# Side chains at the interface of a minibinder and a DUF4325 protein

A tryptophan, set among other aromatic residues near the C-terminus, was the landmark of this site on a DUF4325 domain-containing protein from unclassified Methanosarcinaceae. The binder was a 65-residue miniprotein with three helices. All structures and binding effects here came from calculation, with nothing measured at the bench.

Target sequence: MNKLNVRQIVNDGMGVMSTDGKKVYAEIKREIEKNGKAIVSFKDFEIVTGNFLNGIVWKFPEDFNGKNINDLIEFVDISDGNRKLICSALRDAELCYRYPKEYEEIMNQFWEEFY

Starting binder: MRSELEELVEKKRKKMNEAFEKSVKAEIEGKSEKEIKILISQGVDDENYARFLKKVKKEAKRLRQ

Computed backbone of the complex, before any changes:
């Protein structure tokens, strides 16, 4: 059985912290390495934050550089809205992986302006 | 290439500002700590949570006066 249940992995009905997202990614990575693909179910797991989703996808570009996520991960039982949020988070992770120093410089200036 | 990064940072700035506004409103309204945590986590990472929460509480106190 290759179907990962997000609710079971997080042991909660919602994904708030990036540490919980990283738990999900660890299982995804293990499944891809073992079976070539991971199926990830968001059944009964609608409430997510950007922080949580970043935890899921942030390391994907580094660990699977040059691979298409659609070939390696299938997200099922997921709302269209949350699917779009995951896709957006992955695009952001890919940009930051590609330009890590430039991203860090811009974010440091951003934080200085905010504070 | 630079424009893509600037777009990403502007998107993050917008999300952070929205999280701040909503969290301040929730703090003024007396919402639960868990509800406020969810709102803050839409806009900042775990690392910045405590500092951001301090700013939220300071602004809520200012607006309540």
């Amino acid at each position: 059985m290759n179907k990962l249940n997000v609710r079971q992995i997080v042991n909660d009905g919602m994904g708030v912290m990036s540490t919980d997202g990283k738990k999900v990614y660890a299982e995804i990575k293990r499944e891809i390495e073992k079976n070539g693909k991971a199926i990830v179910s968001f059944k009964d797991f609608e409430i997510v934050t950007g922080n949580f989703l970043n935890g899921i996808v942030w390391k994907f570009p580094e660990d699977f550089n040059g691979k298409n996520i659609n070939d390696l991960i299938e997200f099922v039982d997921i709302s269209d809205g949350n699917r779009k949020l995951i896709c957006s988070a992955l695009r952001d992770a890919e940009l930051c992986y590609r330009y890590p120093k430039e991203y860090e410089e811009i974010m440091n200036q951003f934080w200085e302006e905010f504070y | 290439m630079r424009s893509e990064l600037e777009e990403l940072v502007e998107k993050k700035r917008k999300k952070m500002n929205e999280a701040f506004e909503k969290s301040v409103k929730a703090e003024i309204e007396g919402k639960s700590e868990k509800e406020i945590k969810i709102l803050i986590s839409q806009g900042v990472d775990d690392e910045n949570y405590a500092r951001f929460l301090k700013k939220v509480k300071k602004e809520a106190k200012r607006l309540r006066q």

Every mutation was in the binder, and each variant was compared with its parent, the best design up to that point.

## Helix 1 and the start of helix 3

Lys12Leu, Arg13Leu and Asp46Val together gave a poorer predicted binder, with no reliable docking position. In the parent, Lys12 lay against target Tyr103 and Met107, Arg13 formed a salt bridge with target Glu113, and Asp46, in helix 3, hydrogen-bonded to target Ser18 and Asn51. The new hydrocarbon side chains could not supply those polar interactions, though no single mutation could be blamed.

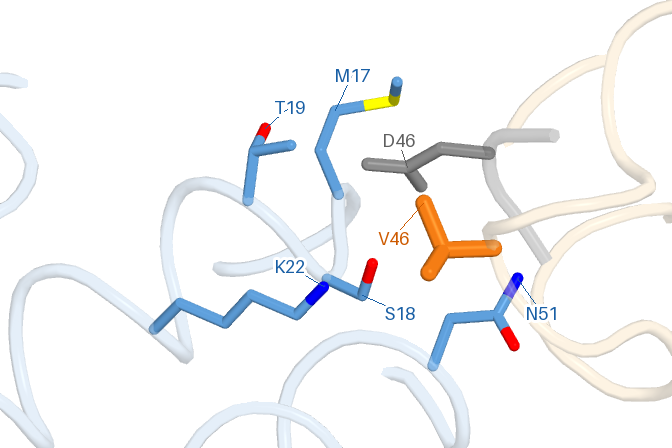
Asp46Val near target Met17, Ser18, Thr19 and Asn51, with the old side chain gray, the new one orange and target residues blue. In every panel, a dashed line is a polar contact in that particular model; the description keeps to bonds found in a majority of the models.

With Met16Ile, the modelled interface improved, and this variant became the parent. Both side chains, on helix 1, touched target Phe110, Trp111 and Phe114, so the stiffer, branched isoleucine may simply have fitted these rings better. Binder Phe52 also reached target Trp111 and binder Lys55 bonded to the target's Phe114 backbone, while the Arg13 salt bridge disappeared.

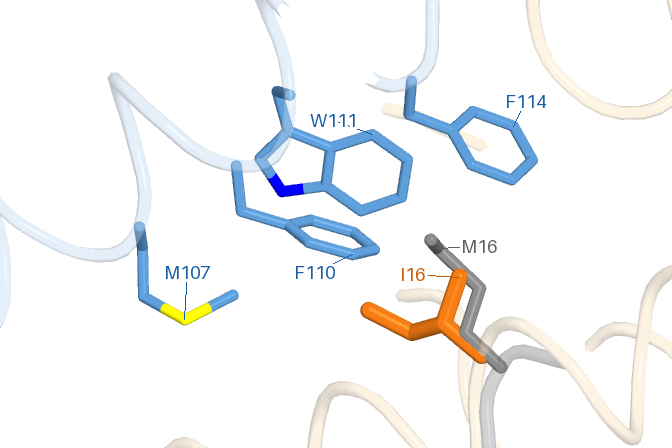
Met16Ile beside target Met107, Phe110, Trp111 and Phe114.

Combining Leu5Phe, Phe20Ile and Asp45Asn made a poorer predicted binder. In helix 1, Phe5 added contacts with target Leu95 and Tyr99, but Ile20 lost the old ring's contact with target Phe114. In the loop before helix 3, Asn45 touched target Trp111, whereas the aspartate had only grazed target Asn51. The added contacts did not amount to a better fit.

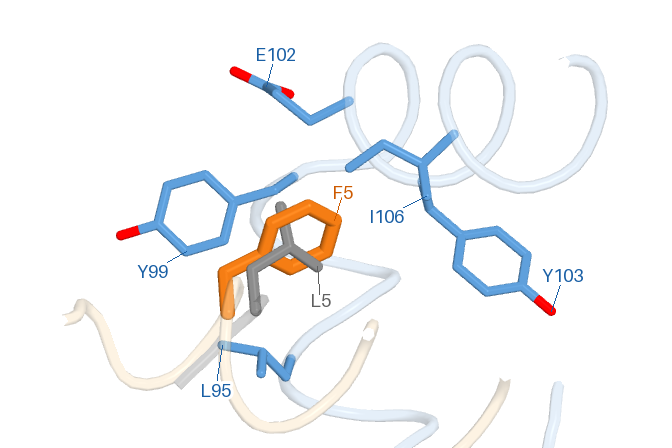
Leu5Phe among target Leu95, Tyr99, Glu102, Tyr103 and Ile106.

## Helix 2 and the following loop

The modelled interface deteriorated with Lys37Glu and Asp46Glu. Residue 37, on helix 2, stayed against target Val16 and Met17 despite its reversed charge. Glu46 kept a hydrogen bond to the target's Ser18 backbone but lost those to the Thr19 backbone and the Ser18 and Asn51 side chains. Glutamate was probably too long for this site, although it was not tested alone.

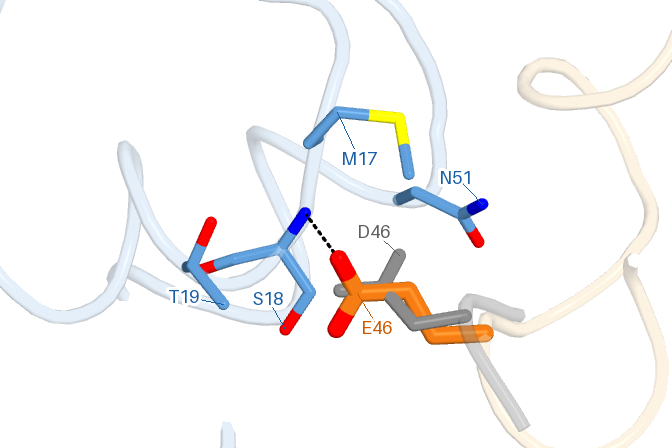
Asp46Glu with target Met17, Ser18, Thr19 and Asn51.

Gln42Arg alone produced a far poorer predicted binder that could not be placed with confidence. The glutamine, on helix 2, had rested on target Thr49 and hydrogen-bonded to the backbone of target Val48 and Gly50. A longer, charged arginine presumably could not reproduce the close fit of that neutral amide.

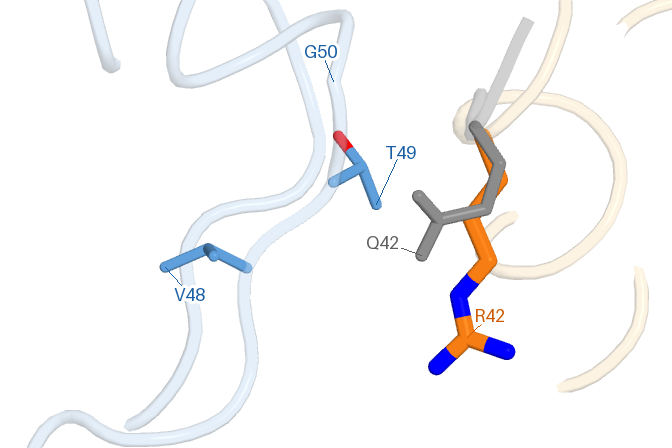
Gln42Arg by target Val48, Thr49 and Gly50.

With Asp45Ala and Asp46Pro, the modelled interface deteriorated sharply, leaving no dependable pose. Binder Asp45 had hardly met the target, but Asp46 had bonded to target Ser18, Thr19 and Asn51. Proline lacked the carboxylate for that role, and either mutation might have altered the turn into helix 3.

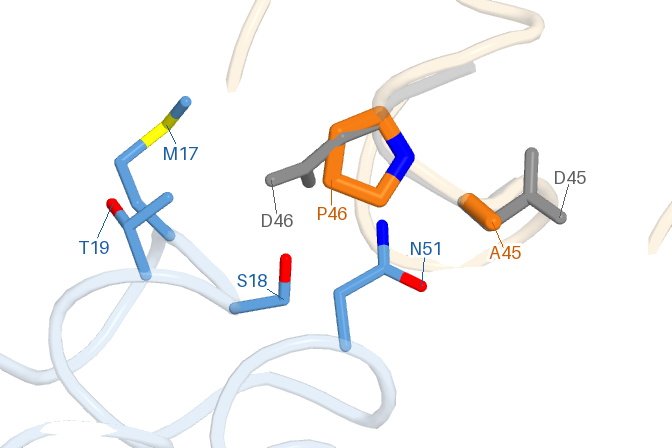
Asp46Pro and Asp45Ala near target Met17, Ser18, Thr19 and Asn51.

## The helix 1 tip and the surroundings of target Asn51 and Trp111

Glu4Tyr, Leu5Val and Val44Asn gave a far poorer predicted binder, without a credible docked structure. Glu4 had paired with target Arg98, and Leu5 had touched target Glu102, Tyr103 and Ile106. In the loop, Val44 had leaned on target Trp111 while its backbone bonded to target Asn51. Losing a charge, shortening one nonpolar side chain and making another polar could each have contributed.

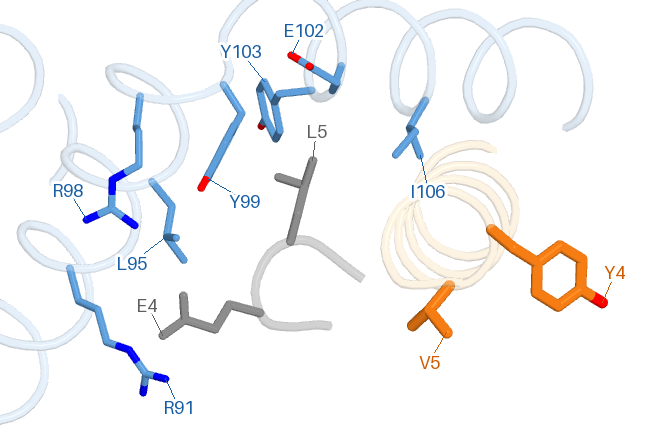
Leu5Val and Glu4Tyr, laid onto the parent's pose, near target Leu95, Arg98, Tyr99 and Tyr103.

Leu5Ile with Asn48His yielded a better predicted binder, and both were carried forward. Ile5 sat against target Leu95 and Tyr103, giving up Glu102 and Ile106. On helix 3, His48 kept the asparagine's packing on target Trp111 and added hydrogen bonds to target Trp111 and Tyr115. A polar ring plausibly suited these aromatics, which also carry polar groups, but the credit could not be divided.

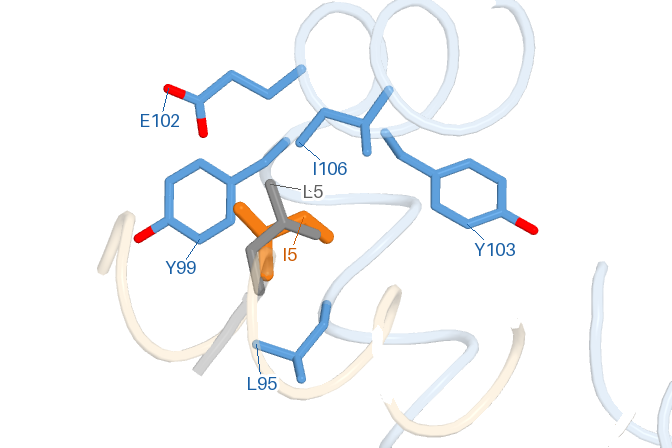
Leu5Ile among target Leu95, Tyr99, Glu102, Tyr103 and Ile106.

The modelled interface improved with Ser41Asn and Phe52Val, making this the next parent. Asn41, on helix 2, preserved the serine's contacts with target Val16 and Thr49 and its backbone bond to target Asn51. Its longer amide side chain added packing and another hydrogen bond to that same asparagine, a possible source of the gain. On helix 3, Val52 stayed on target Trp111 and exchanged target Phe114 for Tyr115.

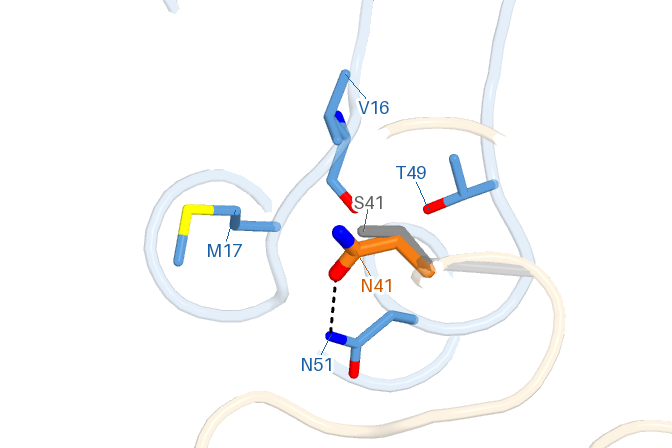
Ser41Asn beside target Val16, Met17, Thr49 and Asn51.

Asp45Leu by itself made a far poorer predicted binder, for which no convincing pose emerged. The aspartate had only brushed target Asn51, so its contacts did not explain the drop. It may have stabilized the start of helix 3, as aspartates often do, which would also fit the poorer variants containing asparagine or alanine here.

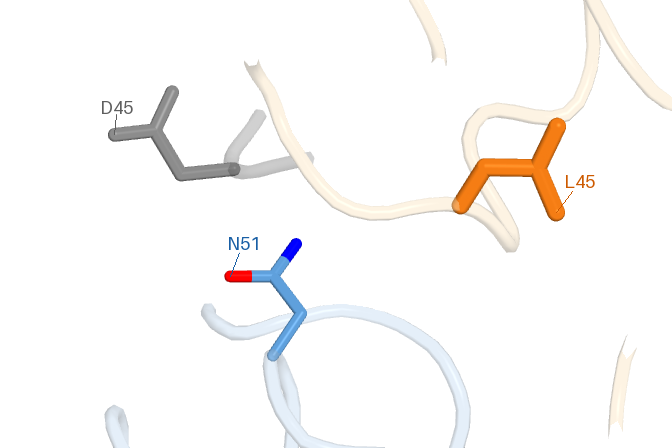
Asp45Leu, laid onto the parent's pose, near target Asn51.

## The target's C-terminal helix and the binder residues around it

Val9Ala, Arg13Lys and Asn17Leu, all in helix 1, gave a better predicted binder and were kept. Ala9 retained target Tyr103 and Ile106 but let go of Met107, which Lys13 now touched along with target Phe110. Leu17 settled against target Phe110 and Phe114, which the asparagine had scarcely reached. Covering those rings with hydrocarbon may have helped, even as binder Ile16 lost target Phe114 and binder Glu4 lost its salt bridge.

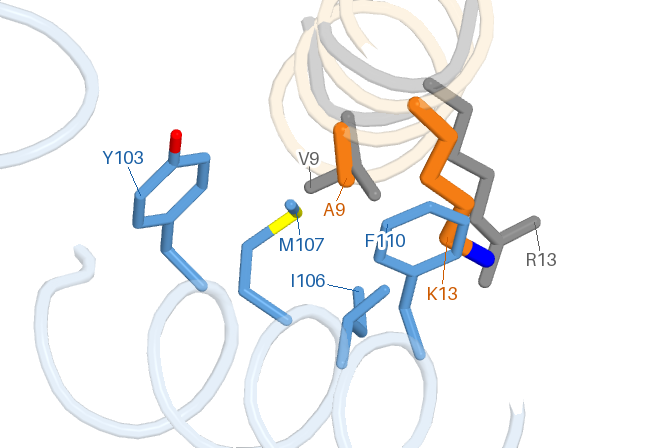
Val9Ala and Arg13Lys along target Tyr103, Ile106, Met107 and Phe110.

Lys15Arg, together with the reversions Asn41Ser and His48Asn, caused the modelled interface to deteriorate. Arg15 made only a glancing contact with target Gly50, where lysine had made no lasting one. The reversions removed the extra hydrogen bond to target Asn51 and those to target Trp111 and Tyr115. That supported the value of binder Asn41 and His48 without isolating either.

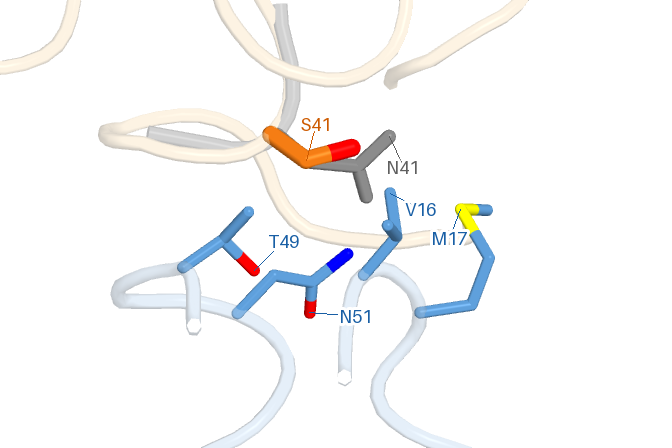
Asn41Ser beside target Val16, Met17, Thr49 and Asn51.

Glu7Leu and Arg51Lys left the modelled interface essentially unchanged, so the parent stayed. Binder position 7, on helix 1, had no persistent target contact in either form. On helix 3, lysine lay against target Tyr115 as arginine had, suggesting that either long side chain would serve.

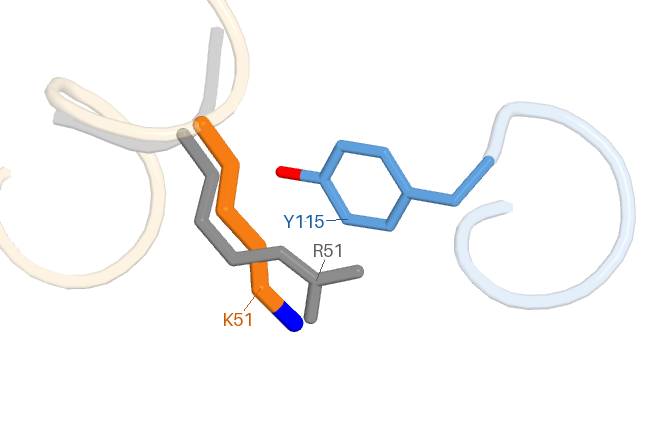
Arg51Lys next to target Tyr115.

The Arg2Ile and Arg51Tyr variant was about as good a predicted binder as its parent and was not adopted. Ile2, at the helix 1 tip, gave up a salt bridge with target Glu102, while Tyr51 touched target Phe114 as well as Tyr115. Binder His48 lost its hydrogen bonds to target Trp111 and Tyr115. Extra aromatic packing may have offset the losses, or those bonds may have been dispensable.

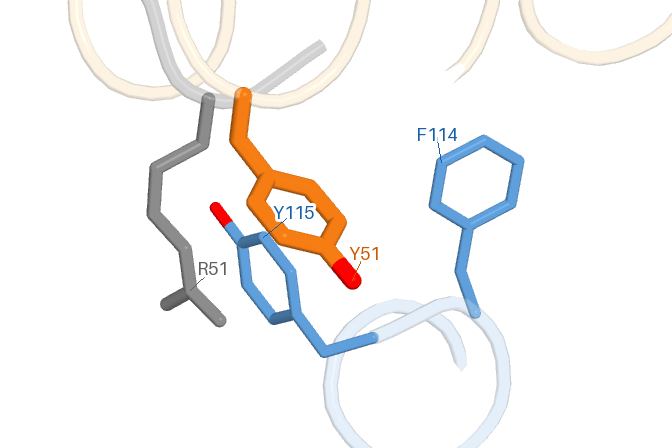
Arg51Tyr next to target Phe114 and Tyr115.

## Helices 1 and 3

Under Ile5Phe and Asp46His, the modelled interface deteriorated greatly. Phe5 reached target Ile106 but lost target Leu95, Cys96 and Tyr103. His46 bonded to target Ser18, yet lacked the aspartate's bonds to target Asn51 and the Ser18 and Thr19 backbone. Binder Gln42 also lost its bond to target Gly50. Both rings may have been too bulky for their sites.

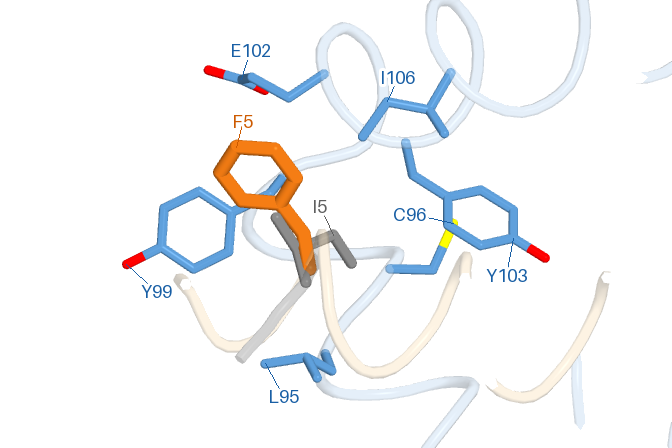
Ile5Phe among target Leu95, Cys96, Tyr99, Glu102, Tyr103 and Ile106.

Arg51Lys paired with Arg64Leu made no appreciable difference to predicted binding, and neither was retained. Binder Lys51 again kept the contact with target Tyr115. Position 64, at the end of helix 3, had no regular partner on the target before or after.

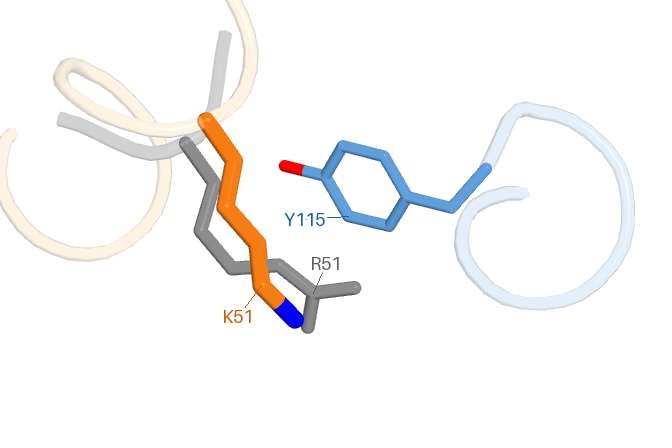
Arg51Lys against target Tyr115.

With Lys11Arg and Arg51Lys, the modelled interface held about level, and the parent remained. On helix 1, Arg11 preserved the salt bridge to target Asp92 and avoided the lysine's close approach to positively charged target Arg91, with no evident benefit. Binder Lys51 still lay on target Tyr115.

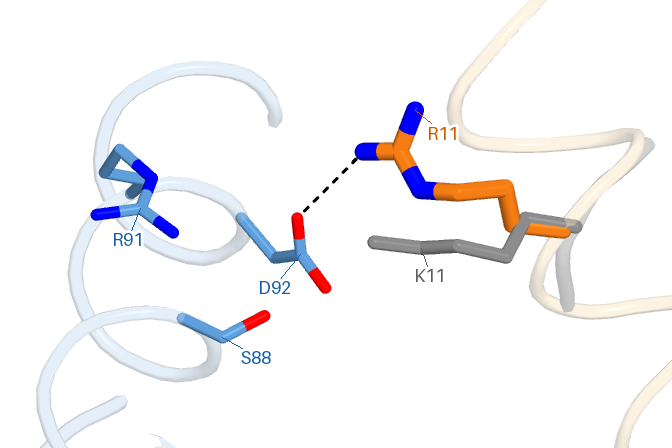
Lys11Arg near target Ser88, Arg91 and Asp92.

## What this target wants from a binder

The best design carried Leu5Ile, Val9Ala, Arg13Lys, Met16Ile, Asn17Leu, Ser41Asn, Asn48His and Phe52Val. It was a far better predicted binder than the start, with a confidently modelled interface. Of these mutations, only Met16Ile had been tested alone.

Final binder: MRSEIEELAEKKKKKILEAFEKSVKAEIEGKSEKEIKILINQGVDDEHYARVLKKVKKEAKRLRQ

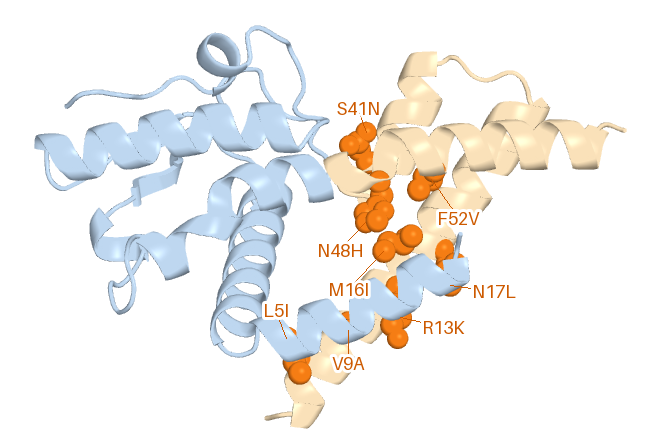
The final complex, with the target pale blue, the binder pale orange and side chains that differ from the start as orange spheres.

The predictions favored nonpolar cover along the target's C-terminal helices: binder Ile5, Leu8 and Ala9 around target Tyr103, and binder Ile16, Leu17 and Phe20 across target Phe110, Trp111 and Phe114. Binder Val44, His48 and Val52 also gathered on target Trp111, with the histidine offering hydrogen bonds.

Around target Ser18 and Thr49 to Asn51, they favored compact polar side chains: binder Asn41, Gln42 and Asp46, with Asp45 perhaps supporting the local fold. Binder position 11 accepted lysine or arginine opposite target Asp92, and positions 7, 51 and 64 appeared tolerant.

The clearest mutations to avoid were Gln42Arg and Asp45Leu, each very damaging to predicted binding on its own. Every replacement of binder Asp46, and phenylalanine or valine at binder position 5, also appeared only in poorer predicted binders, though always alongside other mutations.